Student: The target is a DUF3562 domain-containing protein from Nocardioides iriomotensis.

Target sequence: MTLASQVAPDEETRVADVRARLRERFPDLDEDLITRAVDEAHRALDGASVRDFVPILVEKRARDVLLEHSRQ

Starting nanobody: QVQLVESGGGLVQAGGSLRLSCAASGNTYNILMVGWYRQTPGSQRELVATILVNRDGSAGNTNYVDSVKGRFTISGDNAKNTVYLQMSSLKPEDTAVYYCNLDRADYRRLSIYDYWGQGTQVTVSS

A model of the two together, with the target as the first chain:
Amino acid sequence: MTLASQVAPDEETRVADVRARLRERFPDLDEDLITRAVDEAHRALDGASVRDFVPILVEKRARDVLLEHSRQ
Amino acid sequence: QVQLVESGGGLVQAGGSLRLSCAASGNTYNILMVGWYRQTPGSQRELVATILVNRDGSAGNTNYVDSVKGRFTISGDNAKNTVYLQMSSLKPEDTAVYYCNLDRADYRRLSIYDYWGQGTQVTVSS
């Protein structure tokens, strides 16, 4: 296993950080739901040509899904 | 600064169709993604569909939530700076205000500018 990069975090590391932040923000929601929302949002962005923004868009999309579950 | 204007909503019977439009004006450079959301009173906005925008401005991949797959289609016309949502086989549970959302890249901060329209009402009667 390779240690974390010495430069800016890669896409997978940034998405893992998104999962961690959303777990903290939605403590009442099932961890599997949070993981699935993040993974589905990430897969929806496989076709994005500008990858630098993918983790930001993942967090936005997954948060929007999770808000629906927490209030409905 | 981007302004988004939704149109095409209305009253329709179950099983019917509507086509929503989202026209973008202003600073429409560096668009990453456009999405449709919907909202009923007392609830959070729900994601419906997204369309990615390639670096050259052309339409890229689309994605849908499960509840609308096979019934709704998102598409773009970059000559008109407009995104559409074609809704077919409408159900009463599709009744909502539909909002367009547009994400533009901020390359300086590695962040996004995010813009919302005012919404258009869709009402599906049984």

Tutor: None of these binders has been made or assayed, so every structure and binding effect here is a prediction.

Student: Numbering each chain sequentially, what does Ser111Thr in the binder's CDR3 do?

Tutor: It is expected to leave affinity about the same. Serine only grazes the target's Phe53 and Ile56, and threonine does likewise despite its extra methyl group. The starting design remains the template, the best design so far, on which each mutant is built.

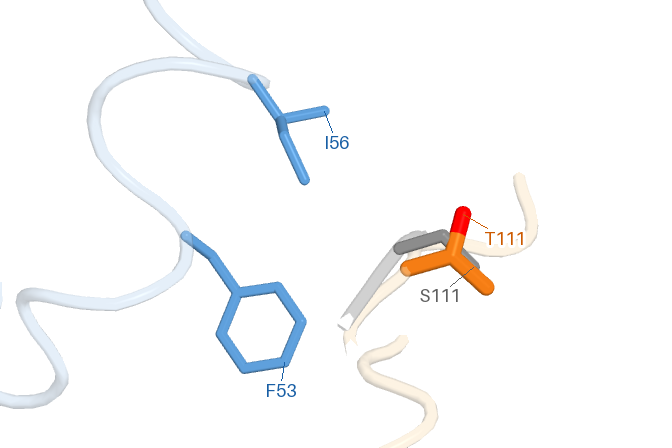
Ser111Thr, with the old side chain in gray, the new one in orange, and the target's Phe53 and Ile56 in blue. The close-ups each come from a single predicted structure, whose polar contacts are dashed; only those that persist from model to model count as bonds in the text.

Student: What if Ser111Thr comes with Asp114Glu, also in CDR3?

Tutor: That mutant is predicted to bind more tightly. Both aspartate and glutamate form a salt bridge with the target's Lys60. Since Ser111Thr alone makes little difference, the gain probably comes from glutamate, whose longer side chain may meet the lysine more comfortably. Both substitutions enter the template.

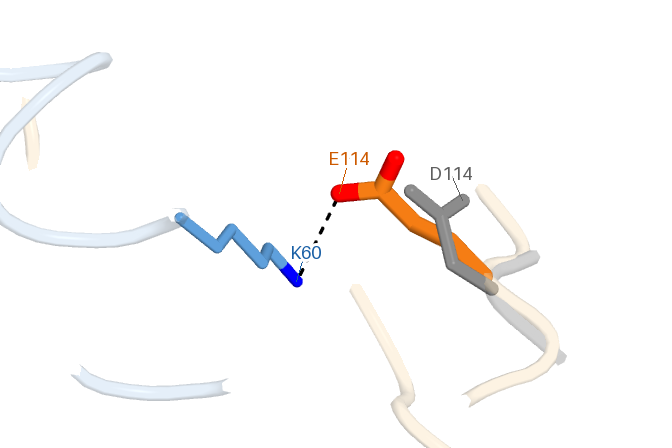
Asp114Glu beside the target's Lys60.

Student: How about Leu52Phe in CDR2 with Ala105Arg in CDR3?

Tutor: A large predicted loss, so the template stays. In it, Leu52 rests against the target's Leu45, Gly47 and Ala48, and Ala105 against Phe53. The mutant has no reliable placement on the target. Either bulkier side chain might crowd a close fit, but their effects cannot be separated.

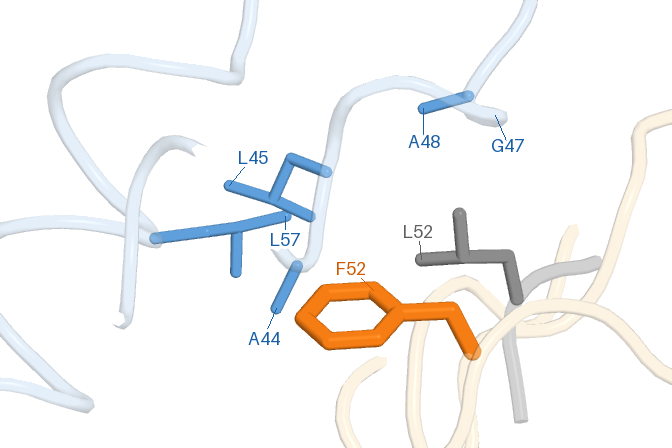
Leu52Phe among the target's Ala44, Leu45, Gly47, Ala48 and Leu57.

Student: And Met33Gln in CDR1?

Tutor: It is expected to enhance affinity greatly. Methionine only brushes the target's Leu45 and Leu57, whereas glutamine packs against Leu57. Its methylene groups may supply that packing while its amide tolerates water better, though this modest contact change does not fully explain so large an effect. Gln33 is carried forward.

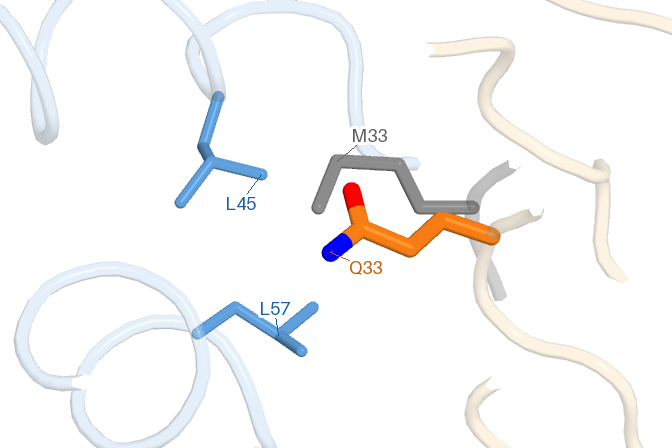
Met33Gln with the target's Leu45 and Leu57.

Student: Does Arg108Ser in CDR3 change anything?

Tutor: Predicted binding is essentially unchanged. Neither residue keeps a steady contact with the target, so this positive charge seems dispensable. The template keeps Arg108.

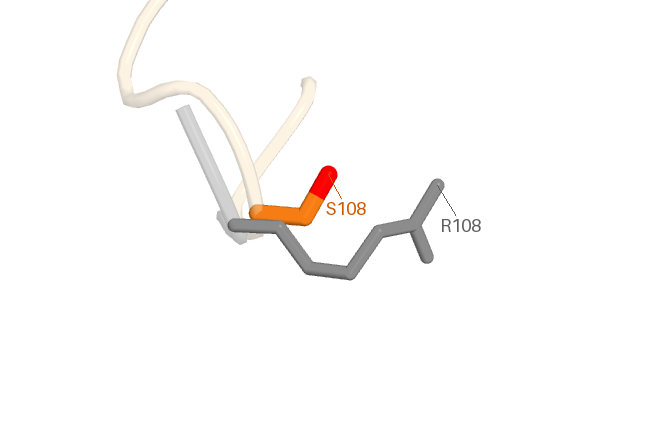
Arg108Ser, with no target residue near enough to show.

Student: What about Val53Ile in the binder's CDR2?

Tutor: It is expected neither to help nor to hurt. Valine just reaches the target's Ser49, and isoleucine has no lasting contact, which suggests a peripheral position. Valine stays.

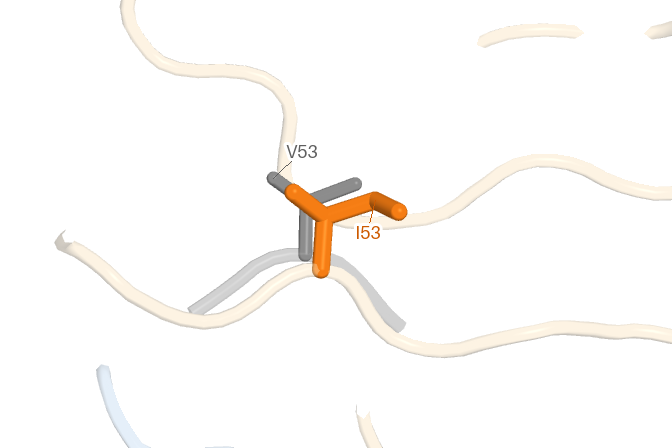
The binder's Val53Ile, with no target residue in drawing range.

Student: How does Arg55Phe in CDR2 fare with Ala105Ile?

Tutor: This is expected to be a much weaker binder, and it is set aside. The template's Arg55 makes a backbone hydrogen bond to the target's Ser49 and lies against Val50, but the mutant yields no trustworthy complex for comparison. Position 105 has again grown, hinting that room beside the target's Phe53 is limited, although neither enlargement comes alone.

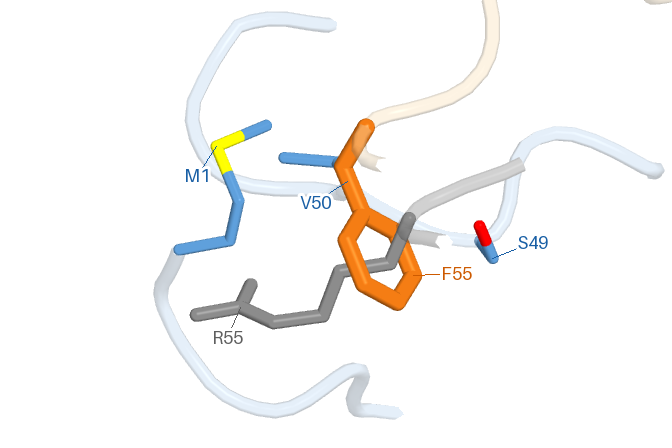
Arg55Phe near the target's Met1, Ser49 and Val50.

Student: What happens with Tyr107Phe in CDR3?

Tutor: No real change in affinity is predicted. Either ring sits against the target's Val50 and Phe53, so the hydroxyl appears unnecessary on this hydrophobic patch. The template retains tyrosine.

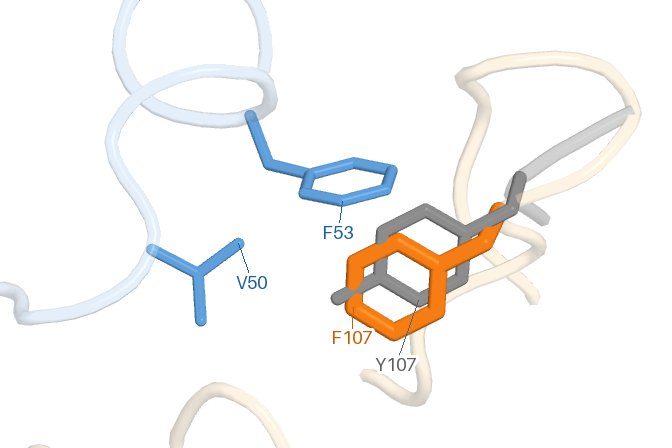
Tyr107Phe with the target's Val50 and Phe53.

Student: And Tyr29Lys in CDR1 with Arg104Gln in CDR3?

Tutor: The mutant is predicted to bind about as well as the template, which stays. Neither position engages the target steadily, before or after. Elsewhere, the binder's Gln44 picks up packing with the target's Leu67, while its Ile112 loses contact with Leu57, shifts that may offset each other.

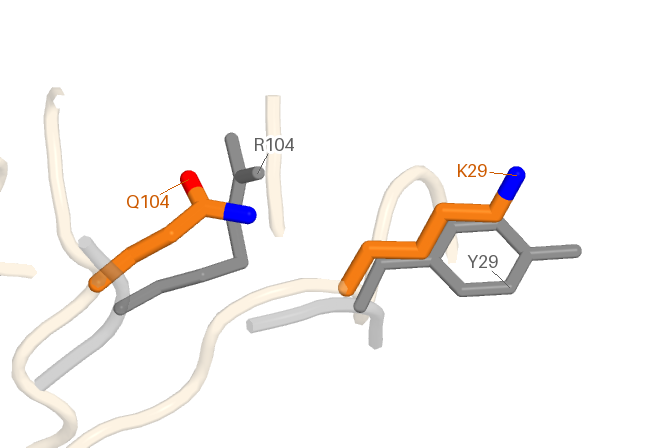
Tyr29Lys and Arg104Gln, with no target residue close enough to appear.

Student: What do Leu110Asp and Ile112Val do together in CDR3?

Tutor: They are expected to hurt badly, and are not kept. Position 110 skims the target's Phe53 and Ile56 either way. Val112 keeps isoleucine's packing with Ile56 and Leu57 and adds Phe53, and the binder's Glu114 gains packing with Lys60. However, its Gln33 leaves Leu57, and its framework Tyr37 loses a hydrogen bond to the target's Asp64. A carboxylate beside a hydrophobic patch may unsettle the interface, but this pair cannot establish that.

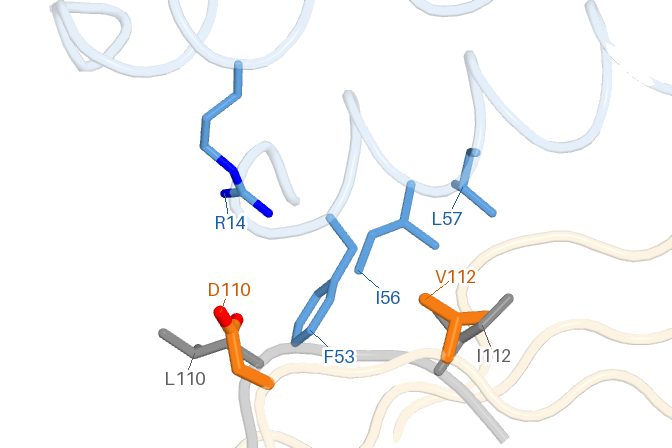
Leu110Asp and Ile112Val with the target's Arg14, Phe53, Ile56 and Leu57.

Student: What about Asn101Thr with Asp106Pro, both in CDR3?

Tutor: Much weaker binding is predicted, so the template holds. Its Asn101 hydrogen-bonds to the target's Lys60, while Asp106 only grazes Phe53. The mutant's binding position is uncertain. Threonine might miss the lysine, or proline might bend the loop by restricting its backbone.

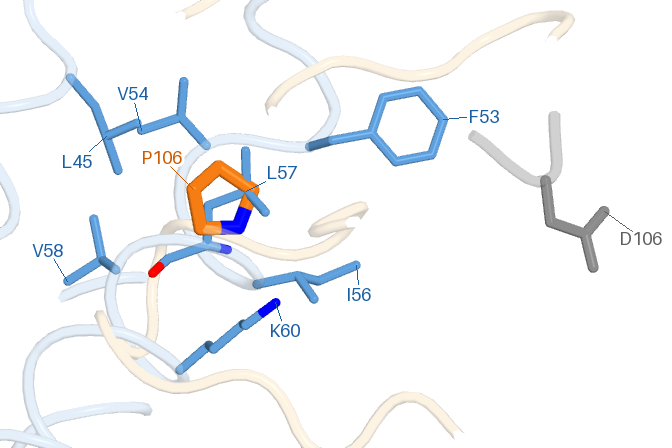
Asp106Pro, overlaid on the template's pose, with target residues including Phe53, Ile56, Leu57 and Lys60.

Student: And Asp106Gln with Thr111Asn?

Tutor: That pair is expected to reduce affinity sharply, and is dropped. In the template, both residues lightly touch the target's Phe53, and Thr111 also brushes Ile56. Such marginal contacts do not explain the result, and the mutant has no dependable pose. One or both residues may help shape CDR3.

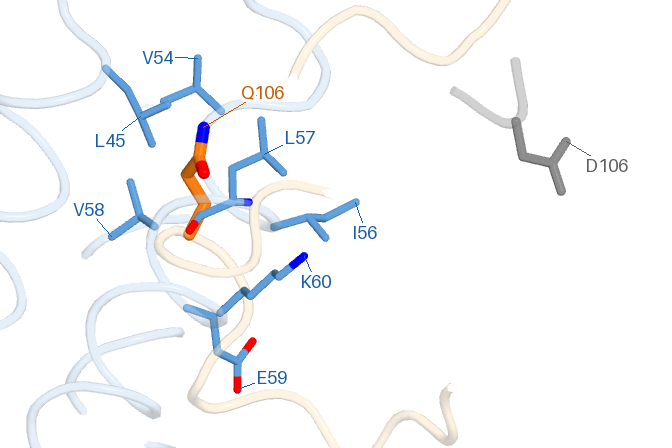
Asp106Gln, overlaid on the template's pose, with target residues including Ile56, Leu57, Glu59 and Lys60.

Student: What does Arg55Phe do when paired with Ile112Gly?

Tutor: The result is a large predicted loss, leaving the template unchanged. Phe55 preserves the backbone hydrogen bond to the target's Ser49 and the packing with Val50. Gly112, lacking a side chain, gives up isoleucine's packing with Ile56 and Leu57 and scarcely reaches Ile56. The binder's Leu32 also loses Val50 and Leu57. That points toward missing hydrophobic bulk at 112, without clearing Phe55.

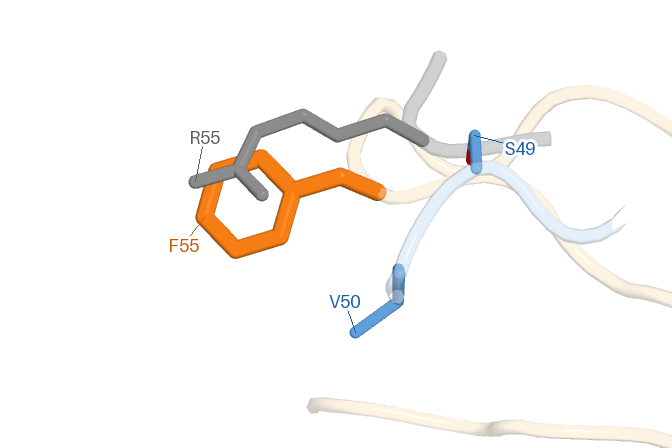
Arg55Phe beside the target's Ser49 and Val50.

Student: How about Asn101His with Asp106Ile?

Tutor: This mutant is predicted to bind far more weakly, and is not adopted. It cannot be placed on the target with confidence. Histidine may fit poorly where asparagine bonds to the target's Lys60, or the loop may need Asp106. Every mutant replacing that aspartate fares badly, but each carries another substitution too.

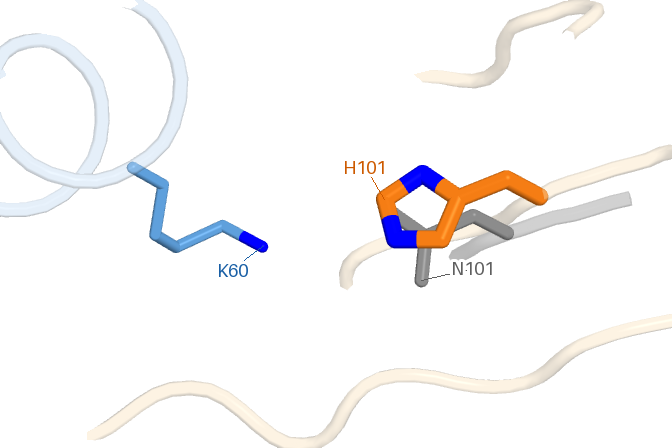
Asn101His with the target's Lys60.

Student: What comes of Ile112Val with Tyr113Asn in CDR3?

Tutor: A predicted gain, and both substitutions join the template. Val112 adds the target's Phe53 to the Ile56 and Leu57 contacts that isoleucine makes, while neither residue at 113 holds a target contact. The smaller branched side chain may settle better into the patch, though Asn113 could act indirectly. Since valine is acceptable here, Leu110Asp becomes the likelier cause of the earlier loss.

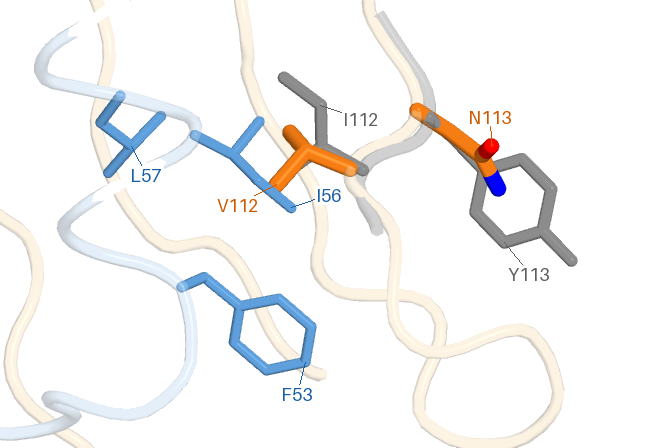
Ile112Val and Tyr113Asn with the target's Phe53, Ile56 and Leu57.

Student: And Gln33Phe in CDR1 with Arg109Leu in CDR3?

Tutor: They are expected to hurt considerably, so neither is kept. The template's Gln33 lies against the target's Leu57, and Arg109 has no stable target contact. No convincing complex emerges for the mutant. A rigid ring may be too bulky at 33, but an effect of Leu109 on the loop remains possible.

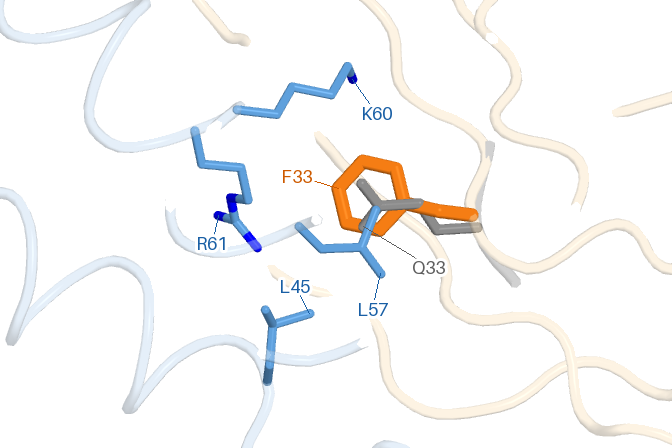
Gln33Phe among the target's Leu45, Leu57, Lys60 and Arg61.

Student: What about Tyr107Asp with Leu110Ile?

Tutor: That is expected to be a far weaker binder, and the template stands. Tyr107 packs against the target's Phe53, while Leu110 only skirts Phe53 and Ile56. The mutant's pose is unresolved, but since phenylalanine is tolerated at 107, trading the ring for a charge is a plausible cause.

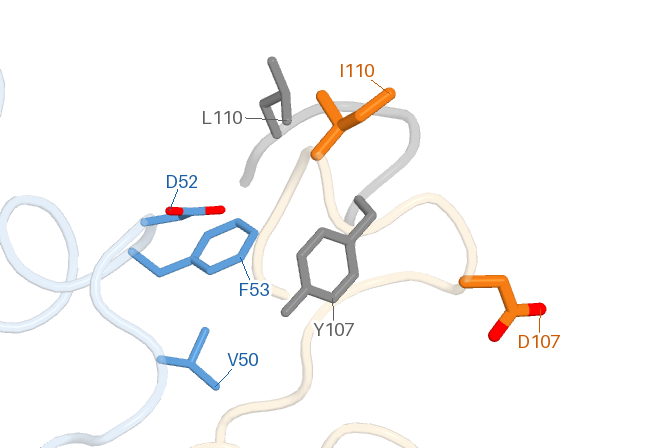
Tyr107Asp and Leu110Ile, overlaid on the template's pose, with the target's Val50, Asp52 and Phe53.

Student: How does Leu32Tyr in CDR1 fare with Val112Ile?

Tutor: The pair is expected to reduce affinity greatly, and is not carried forward. Leu32 nestles against the target's Val50, Phe53 and Leu57. Tyrosine keeps Phe53 and Leu57, reaches Ala48 and hydrogen-bonds to the backbone of Val50, while Ile112 loses Ile56. The binder's Gln33 also comes off Leu57, and Tyr37 loses both its hydrogen bond and its packing with Asp64. Earlier templates accommodate Ile112, so the larger tyrosine may be displacing the binder, gaining a local bond at the cost of contacts elsewhere.

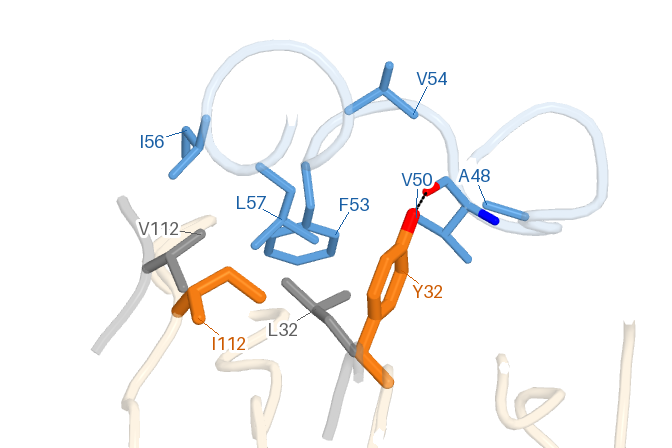
Leu32Tyr and Val112Ile with target residues including Ala48, Val50, Phe53, Ile56 and Leu57.

Student: Which design is best overall?

Tutor: The one carrying Met33Gln, Ser111Thr, Ile112Val, Tyr113Asn and Asp114Glu. It is predicted to bind much more tightly than the start, with a confidently modelled interface.

Final sequence: QVQLVESGGGLVQAGGSLRLSCAASGNTYNILQVGWYRQTPGSQRELVATILVNRDGSAGNTNYVDSVKGRFTISGDNAKNTVYLQMSSLKPEDTAVYYCNLDRADYRRLTVNEYWGQGTQVTVSS

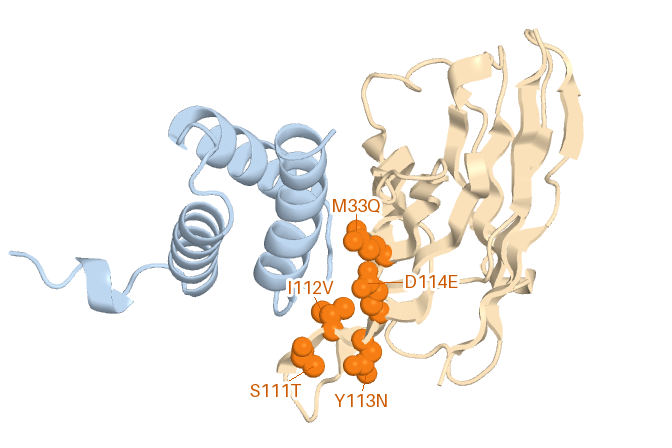
The whole final complex, with the target pale blue, the binder pale orange and the side chains that differ from the start as orange spheres.

Student: So what does this target want from a binder?

Tutor: The predictions favor close-fitting cover for the target's hydrophobic Val50, Phe53, Ile56 and Leu57. The binder supplies it with leucine at 32, glutamine at 33, a small alanine at 105, an aromatic ring at 107 and a branched aliphatic residue at 112. Gln33 is the clearest single improvement.

Beside that patch, they favor polar and acidic partners for the target's Lys60: a hydrogen bond from Asn101 and salt bridges from Asp103 and Glu114. In CDR2, Leu52 covers the target's Gly47 and Ala48, and Arg55 meets Ser49 and Val50. The binder's Tyr37 hydrogen-bonds to Asp64, and its Thr50 and Asn63 to Arg61, though no mutant probes these positions.

The predictions tolerate the changes tried at binder positions 29, 53, 104 and 108. They disfavor mutants with more bulk at 32, 33, 52 or 105, aspartate at 107 or 110, glycine at 112, or replacements for Arg55, Asn101 or Asp106. Those warnings all come from paired substitutions, so each is a reason for caution rather than a firm rule.